Substitutions in a minibinder against a fimbrial protein

The target was a fimbrial protein from Gammaproteobacteria, possibly a single domain of it. Its site ran between two exposed strand edges, with hydrophobic side chains in between. The third strand of a 68-residue minibinder paired with both edges, while a binder helix lay alongside. All structures and outcomes here are computed predictions, not measurements.

Target sequence: MVRSAKPLSGVALACVLVSSGIQAADTAEVNFTAQISDGTCDVQLSQSSLQFGIHKAVDFQSGATVAMLPLTATVICSGATTPKMSVSGSTPYSDSTIFRDPGSVATGVGFMVRQDTGDIDLGSFYNPSQAVSNNVSFALSPVGNAGTPHNEPFLLGLVRAGIESVTPGAVKSTLTFTVSFD

Starting binder sequence: MKREETLEEVEDGYIKTITTDDGVSFFLTIIAYIYESEGDELSDEEYEEAEEFYEKERKEFLEEVKNQ

Backbone model:
């Protein structure tokens, strides 16, 4: 006469629990598919878009960096190779370390790219001699063996371009990160 | 000689890569909006307007990249 459990059906239970896994799938879009060919390295960026938001023109004092955003390149090589990287885009100022696309409306500002050495802050970011120059190859940090992901950290900064006059509007850049091993 | 190009739509833009025998290229889009104001602080109305201009420019920029 024990009524065994008429399990009112944990049916309602099952519906609730599975929802948690769906949330993790949203982060899968940031894990880019890397194609690995014989004798090559593949790269994935931690983001495909960096959005600096809105900033006041008056904040761009000489030598200023008004914001920094991190970016990580994950590099996976198929063999024993020494990868190099270059970054290319439009550099309309005399300083080829400051990127700005011709479709931008704001002038006197742009984006600078630096390898993150772990000791760079907003006050020390602006440094043309340490920044990535347009189309100039640089060495990545030493990497492990084939198939082992290596993370190369970068900082991107929104900077004033030398002593140029700052005018308002959108400022934008498309950067191409290229990894090669010859 | 292989050359492969992929363009994938994601939540906030596109992921574009180009793979060749010599290397792999990945595209990054970067945008900011620079504003001027009469005072030290934007009014709520000025802030909303600046945000609308920023979002419009951002969406147009991403569409431009899609077609490259």
């Amino acid at each position: 006469m024990v009524r065994s459990a008429k399990p009112l059906s944990g049916v309602a239970l099952a519906c609730v629990l599975v929802s948690s896994g769906i949330q993790a799938a949203d982060t899968a879009e940031v894990n880019f598919t890397a194609q690995i060919s014989d004798g090559t390295c593949d790269v994935q960026l931690s983001q495909s878009s960096l959005q600096f938001g809105i900033h006041k023109a008056v904040d761009f004092q000489s030598g200023a960096t008004v914001a920094m955003l991190p970016l990580t390149a994950t590099v996976i090589c198929s063999g024993a190779t020494t990868p190099k990287m270059s970054v290319s885009g439009s550099t309309p100022y005399s300083d080829s370390t400051i990127f700005r696309d011709p479709g931008s409306v704001a002038t006197g500002v742009g984006f600078m790219v630096r390898q993150d050495t772990g000791d760079i802050d907003l006050g020390s970011f602006y440094n043309p001699s340490q920044a990535v120059s347009n189309n100039v190859s640089f060495a990545l940090s030493p990497v492990g063996n084939a198939g082992t992901p290596h993370n190369e950290p970068f900082l991107l900064g929104l900077v004033r371009a030398g002593i140029e006059s700052v005018t308002p509007g959108a400022v934008k850049s498309t950067l191409t990160f290229t990894v090669s091993f010859d | 000689m292989k050359r492969e190009e992929t363009l994938e739509e994601v939540e906030d833009g596109y992921i574009k890569t180009i793979t060749t025998d010599d290397g792999v290229s990945f595209f990054l889009t970067i945008i900011a909006y620079i504003y001027e104001s009469e005072g030290d602080e934007l009014s709520d109305e000025e802030y909303e307007e600046a945000e609308e201009f920023y979002e419009k420019e951002r969406k147009e920029f991403l569409e431009e990249v899609k077609n490259q």

The first design made F26I in the binder's third strand, where phenylalanine touched target L45 and S48. The change greatly increased predicted affinity and became the running best. Isoleucine kept the backbone pairing with target F177 and met V43, Q44 and L45, although binder Y14 lost a hydrogen bond to target S48. A smaller, beta-branched side chain probably suited both the strand and the available space.

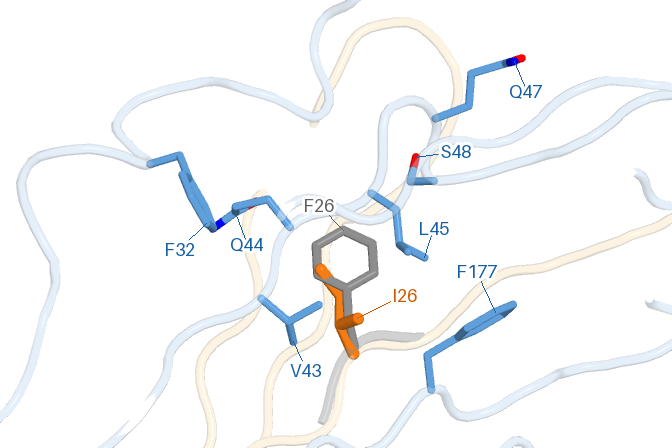
Binder F26I near target V43, L45 and F177, with the old side chain gray, the new one orange and target residues blue. Throughout, dashed lines are the polar contacts of just the one model drawn; a bond that most other predictions lack is treated as absent in the text.

V24F and S25L came together in that strand, where valine touched target D42, V43 and F181, and serine hydrogen-bonded to T178. With both, predicted affinity fell sharply. Phenylalanine lost the F181 contact, and leucine traded the hydrogen bond for contact with target T176. Either could have loosened this end of the strand.

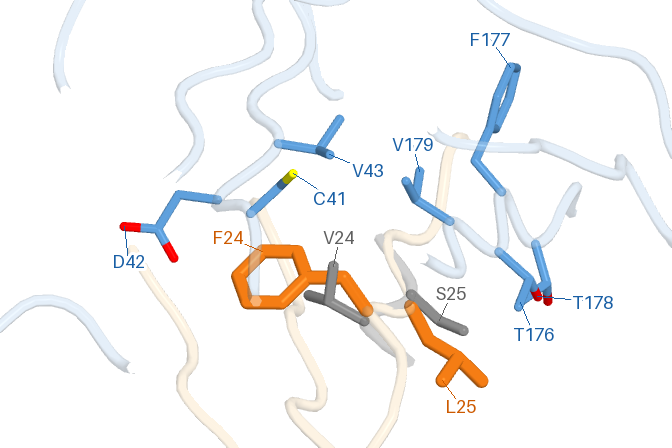
Binder V24F and S25L beside target D42, V43, T176 and T178.

The next design combined the loop substitutions D22E and Y35P. Aspartate paired with the backbone of target F181, while tyrosine lay against I54, H55 and K56 and made backbone hydrogen bonds to H55 and A57. The pair was computed to be favorable and was carried forward. Glutamate kept its pairing, proline retained only the I54 contact, and binder L42 reached target K56. Proline may have stiffened the loop, but neither substitution was tested alone.

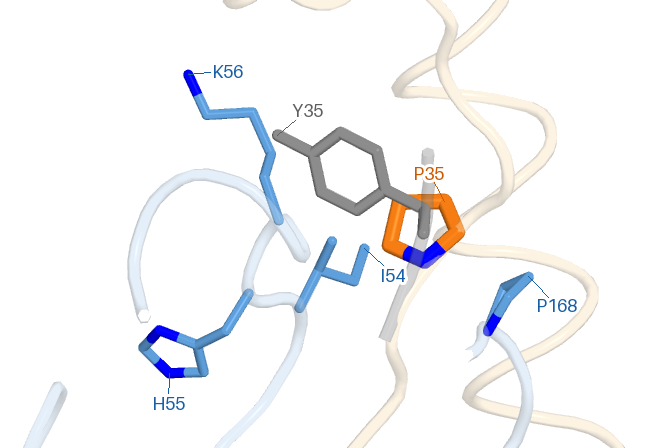
Binder Y35P with target I54, H55 and K56.

I15V shortened a second-strand residue that grazed target S48. The predicted binding outlook was neutral, leaving the running best unchanged. Valine also only grazed S48, suggesting a peripheral position.

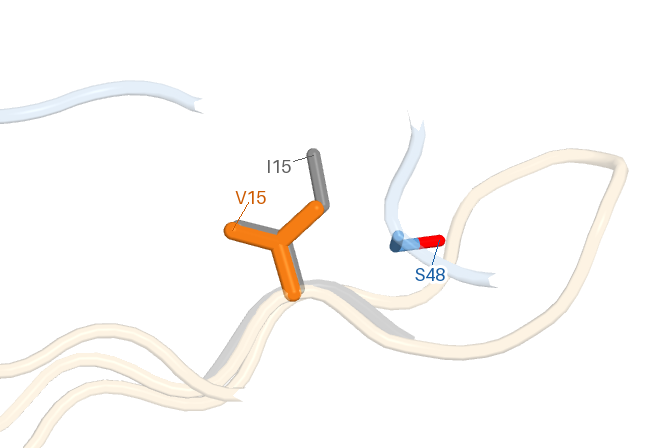
Binder I15V beside target S48.

S25Q and I31R altered the third strand. Serine hydrogen-bonded to target T178, and isoleucine touched K172 while pairing with L50 and F52. Relative to the running best, this design was predicted to bind far worse. Yet glutamine still bonded to T178, and arginine kept isoleucine's contacts and added target Q51. Arginine's positive charge beside target K172 may have been costly, but the contacts did not single out either substitution.

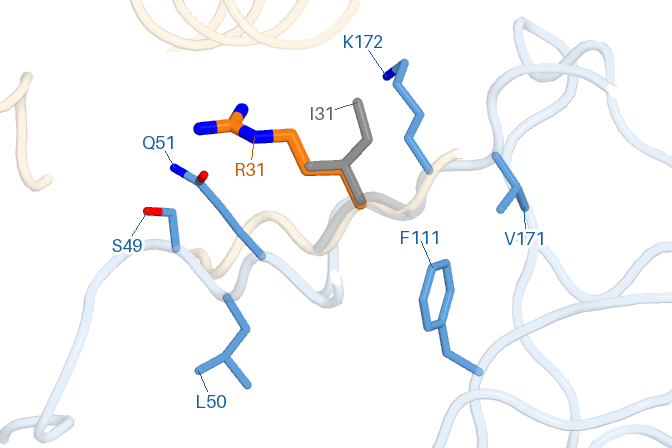
Binder I31R among target L50, Q51 and K172.

E41D shortened a loop glutamate that scarcely reached target K56. It left modelled affinity about the same and was not kept. Aspartate formed a salt bridge with K56, perhaps worth little because water competes for surface charges.

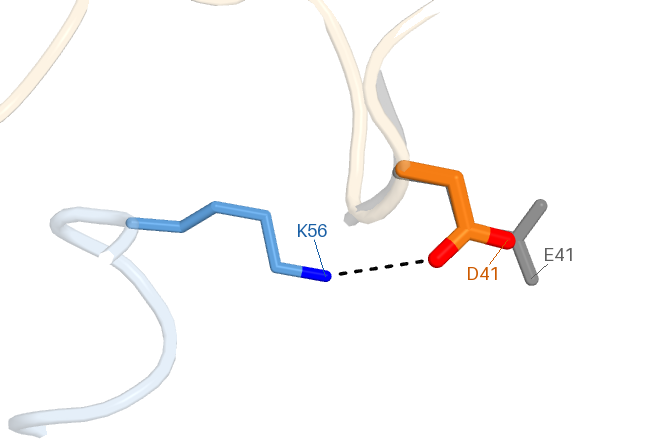
Binder E41D beside target K56.

I34L changed a loop residue nestled against target A57, F60, V109 and P168. It did not appreciably alter predicted affinity, and isoleucine stayed. Leucine lost A57 but held the others, so a similar hydrophobic volume apparently sufficed.

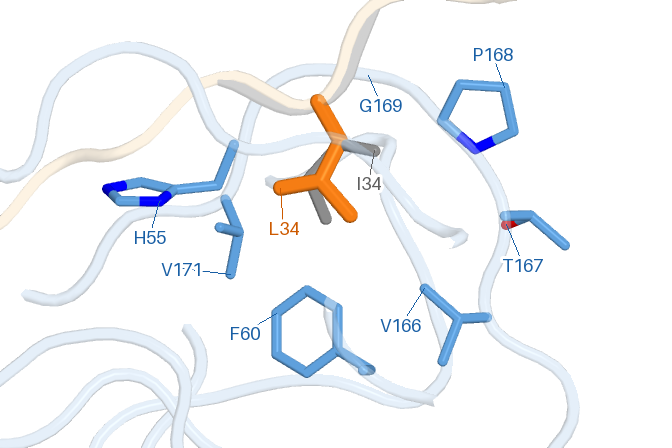
Binder I34L near target F60, P168 and G169.

E36L replaced a loop glutamate resting on target P168. Computed affinity stayed about where it was, and the substitution was dropped. Leucine touched the same proline, its hydrophobic surface finding no additional partner.

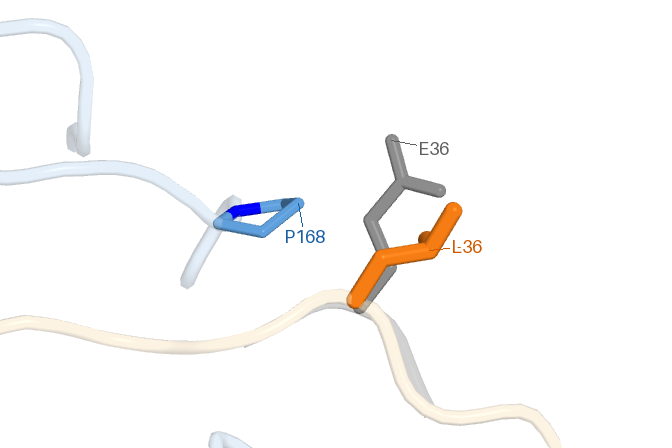
Binder E36L beside target P168.

V65F enlarged a helix residue that only brushed target T174. It was predicted to be favorable and joined the running best. Phenylalanine settled against T174, while binder F27 moved from that residue to target T176. The larger ring probably closed a gap between the helix and the target.

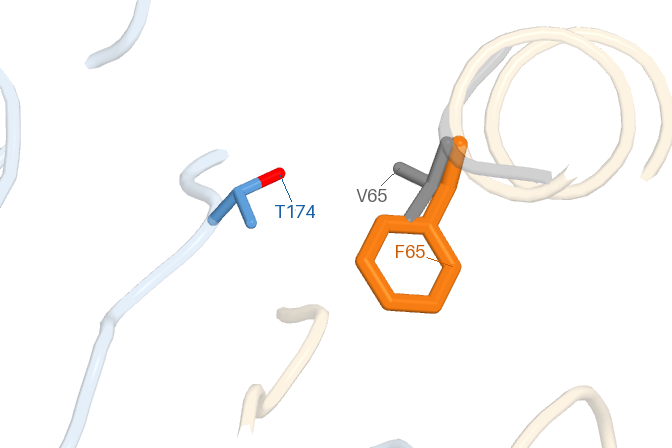
Binder V65F beside target T174.

L28V trimmed a third-strand residue surrounded by target L45, S48, S49, L50, L71 and F177. The expected effect on binding was neutral, and leucine remained. Valine lost target L71 but gained L175, possibly an even trade.

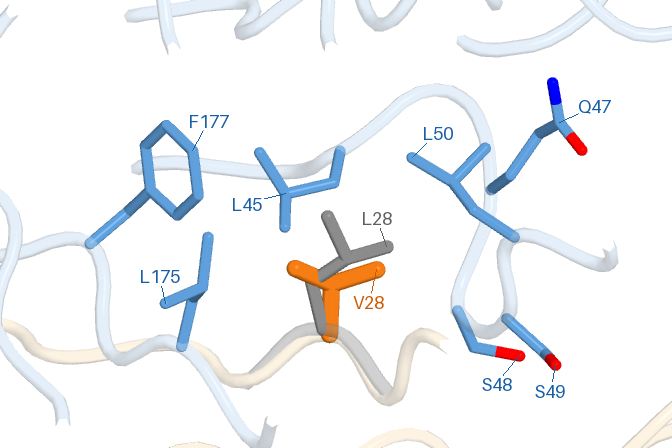
Binder L28V among target L45, L50, L175 and F177.

E22W and D40F put aromatics at loop positions whose backbones hydrogen-bonded to target F181 and K56, respectively. The design was predicted to bind about as well as the running best and was set aside. Both bonds survived, as backbone bonds often can when side chains change, and phenylalanine reached target V58 without evident benefit.

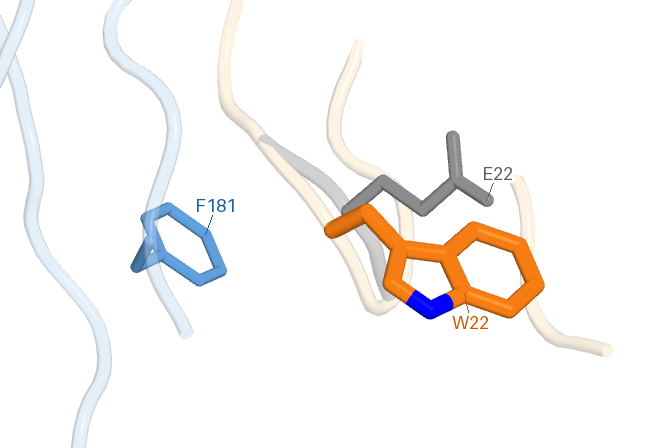
Binder E22W beside target F181.

I26L in the strand came with F61I in the helix. The original isoleucine touched target V43, Q44 and L45, and the phenylalanine touched K172 and S173. Together the substitutions severely compromised predicted affinity. Leucine kept the same partners, but binder L28 lost target L45, and binder I61 did not reach S173. Losing beta-branching at 26, the ring at 61, or both could have been responsible.

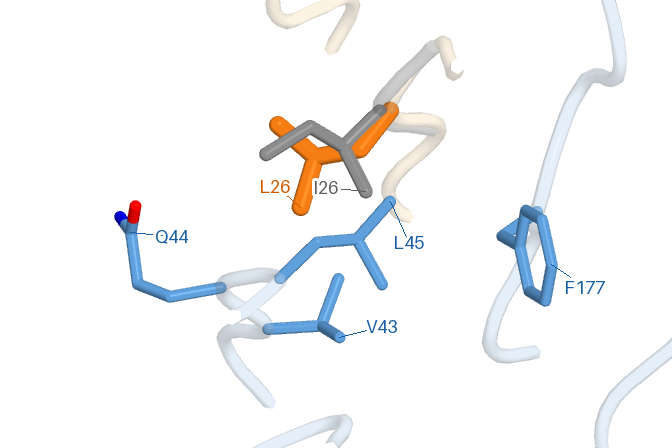
Binder I26L near target V43, Q44 and L45.

I26V shortened that same isoleucine beside target V43, Q44 and L45. The change made little difference to modelled affinity and was not retained. Valine gave up Q44 but held the two hydrophobic partners, consistent with a preference for beta-branching here.

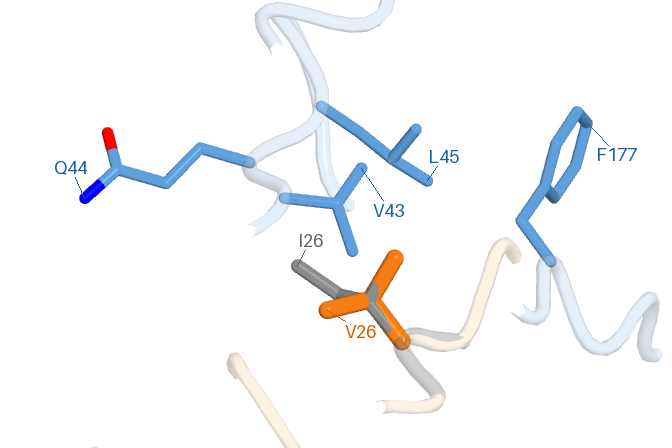
Binder I26V near target V43, Q44 and L45.

A32I and Y47L changed a strand alanine facing target F111 and L158 and a helix tyrosine leaning on target I54. With this pair, predicted affinity dropped steeply. Isoleucine added target F52 and V171, leucine made no stable contact, and the binder shifted, losing hydrogen bonds to target T178 and F181. Crowding at 32 was a plausible cause, though the missing tyrosine may also have mattered.

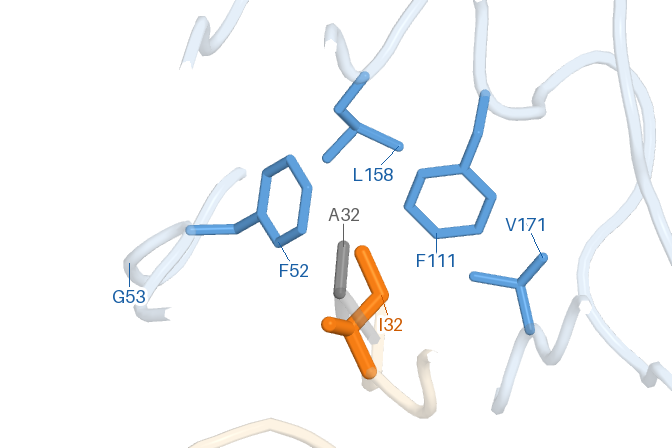
Binder A32I among target F52, F111, L158 and V171.

G13T added a side chain to a loop position that skimmed target S48. The computed outlook was neutral, and glycine stayed. Threonine hydrogen-bonded to S48 and touched target S49, apparently too peripheral a gain to matter.

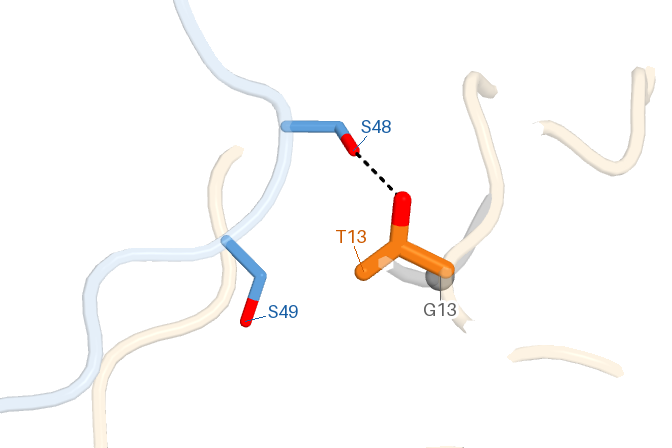
Binder G13T beside target S48 and S49.

The best design overall carried D22E, F26I, Y35P and V65F. It had a confidently modelled interface and was predicted to bind far better than the start.

Final binder sequence: MKREETLEEVEDGYIKTITTDEGVSIFLTIIAYIPESEGDELSDEEYEEAEEFYEKERKEFLEEFKNQ

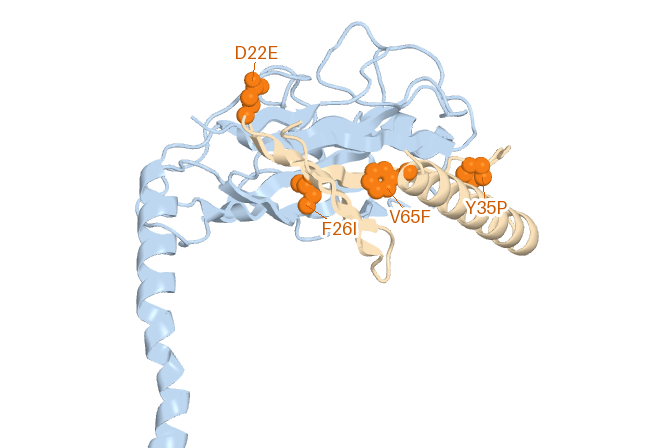
The final complex, with the target pale blue, the binder pale orange and side chains differing from the start as orange spheres.

For this target, the predictions favored a binder strand, residues 24 to 33, that paired with both target edges and turned V24, I26, L28, I30 and A32 toward the hydrophobic surface between them. Position 26 did best with beta-branched isoleucine or valine, while 28 and the loop position 34 accepted similar aliphatic residues. The helix benefited from phenylalanine at 65, and the loops from glutamate at 22 together with proline at 35. Extra peripheral contacts often added little.

The predictions argued against phenylalanine at binder position 26. Less certainly, because these substitutions came in pairs, they favored avoiding leucine at 26, larger side chains at 24, 25 and 32, a positive charge at 31, and loss of the aromatic rings at 47 and 61.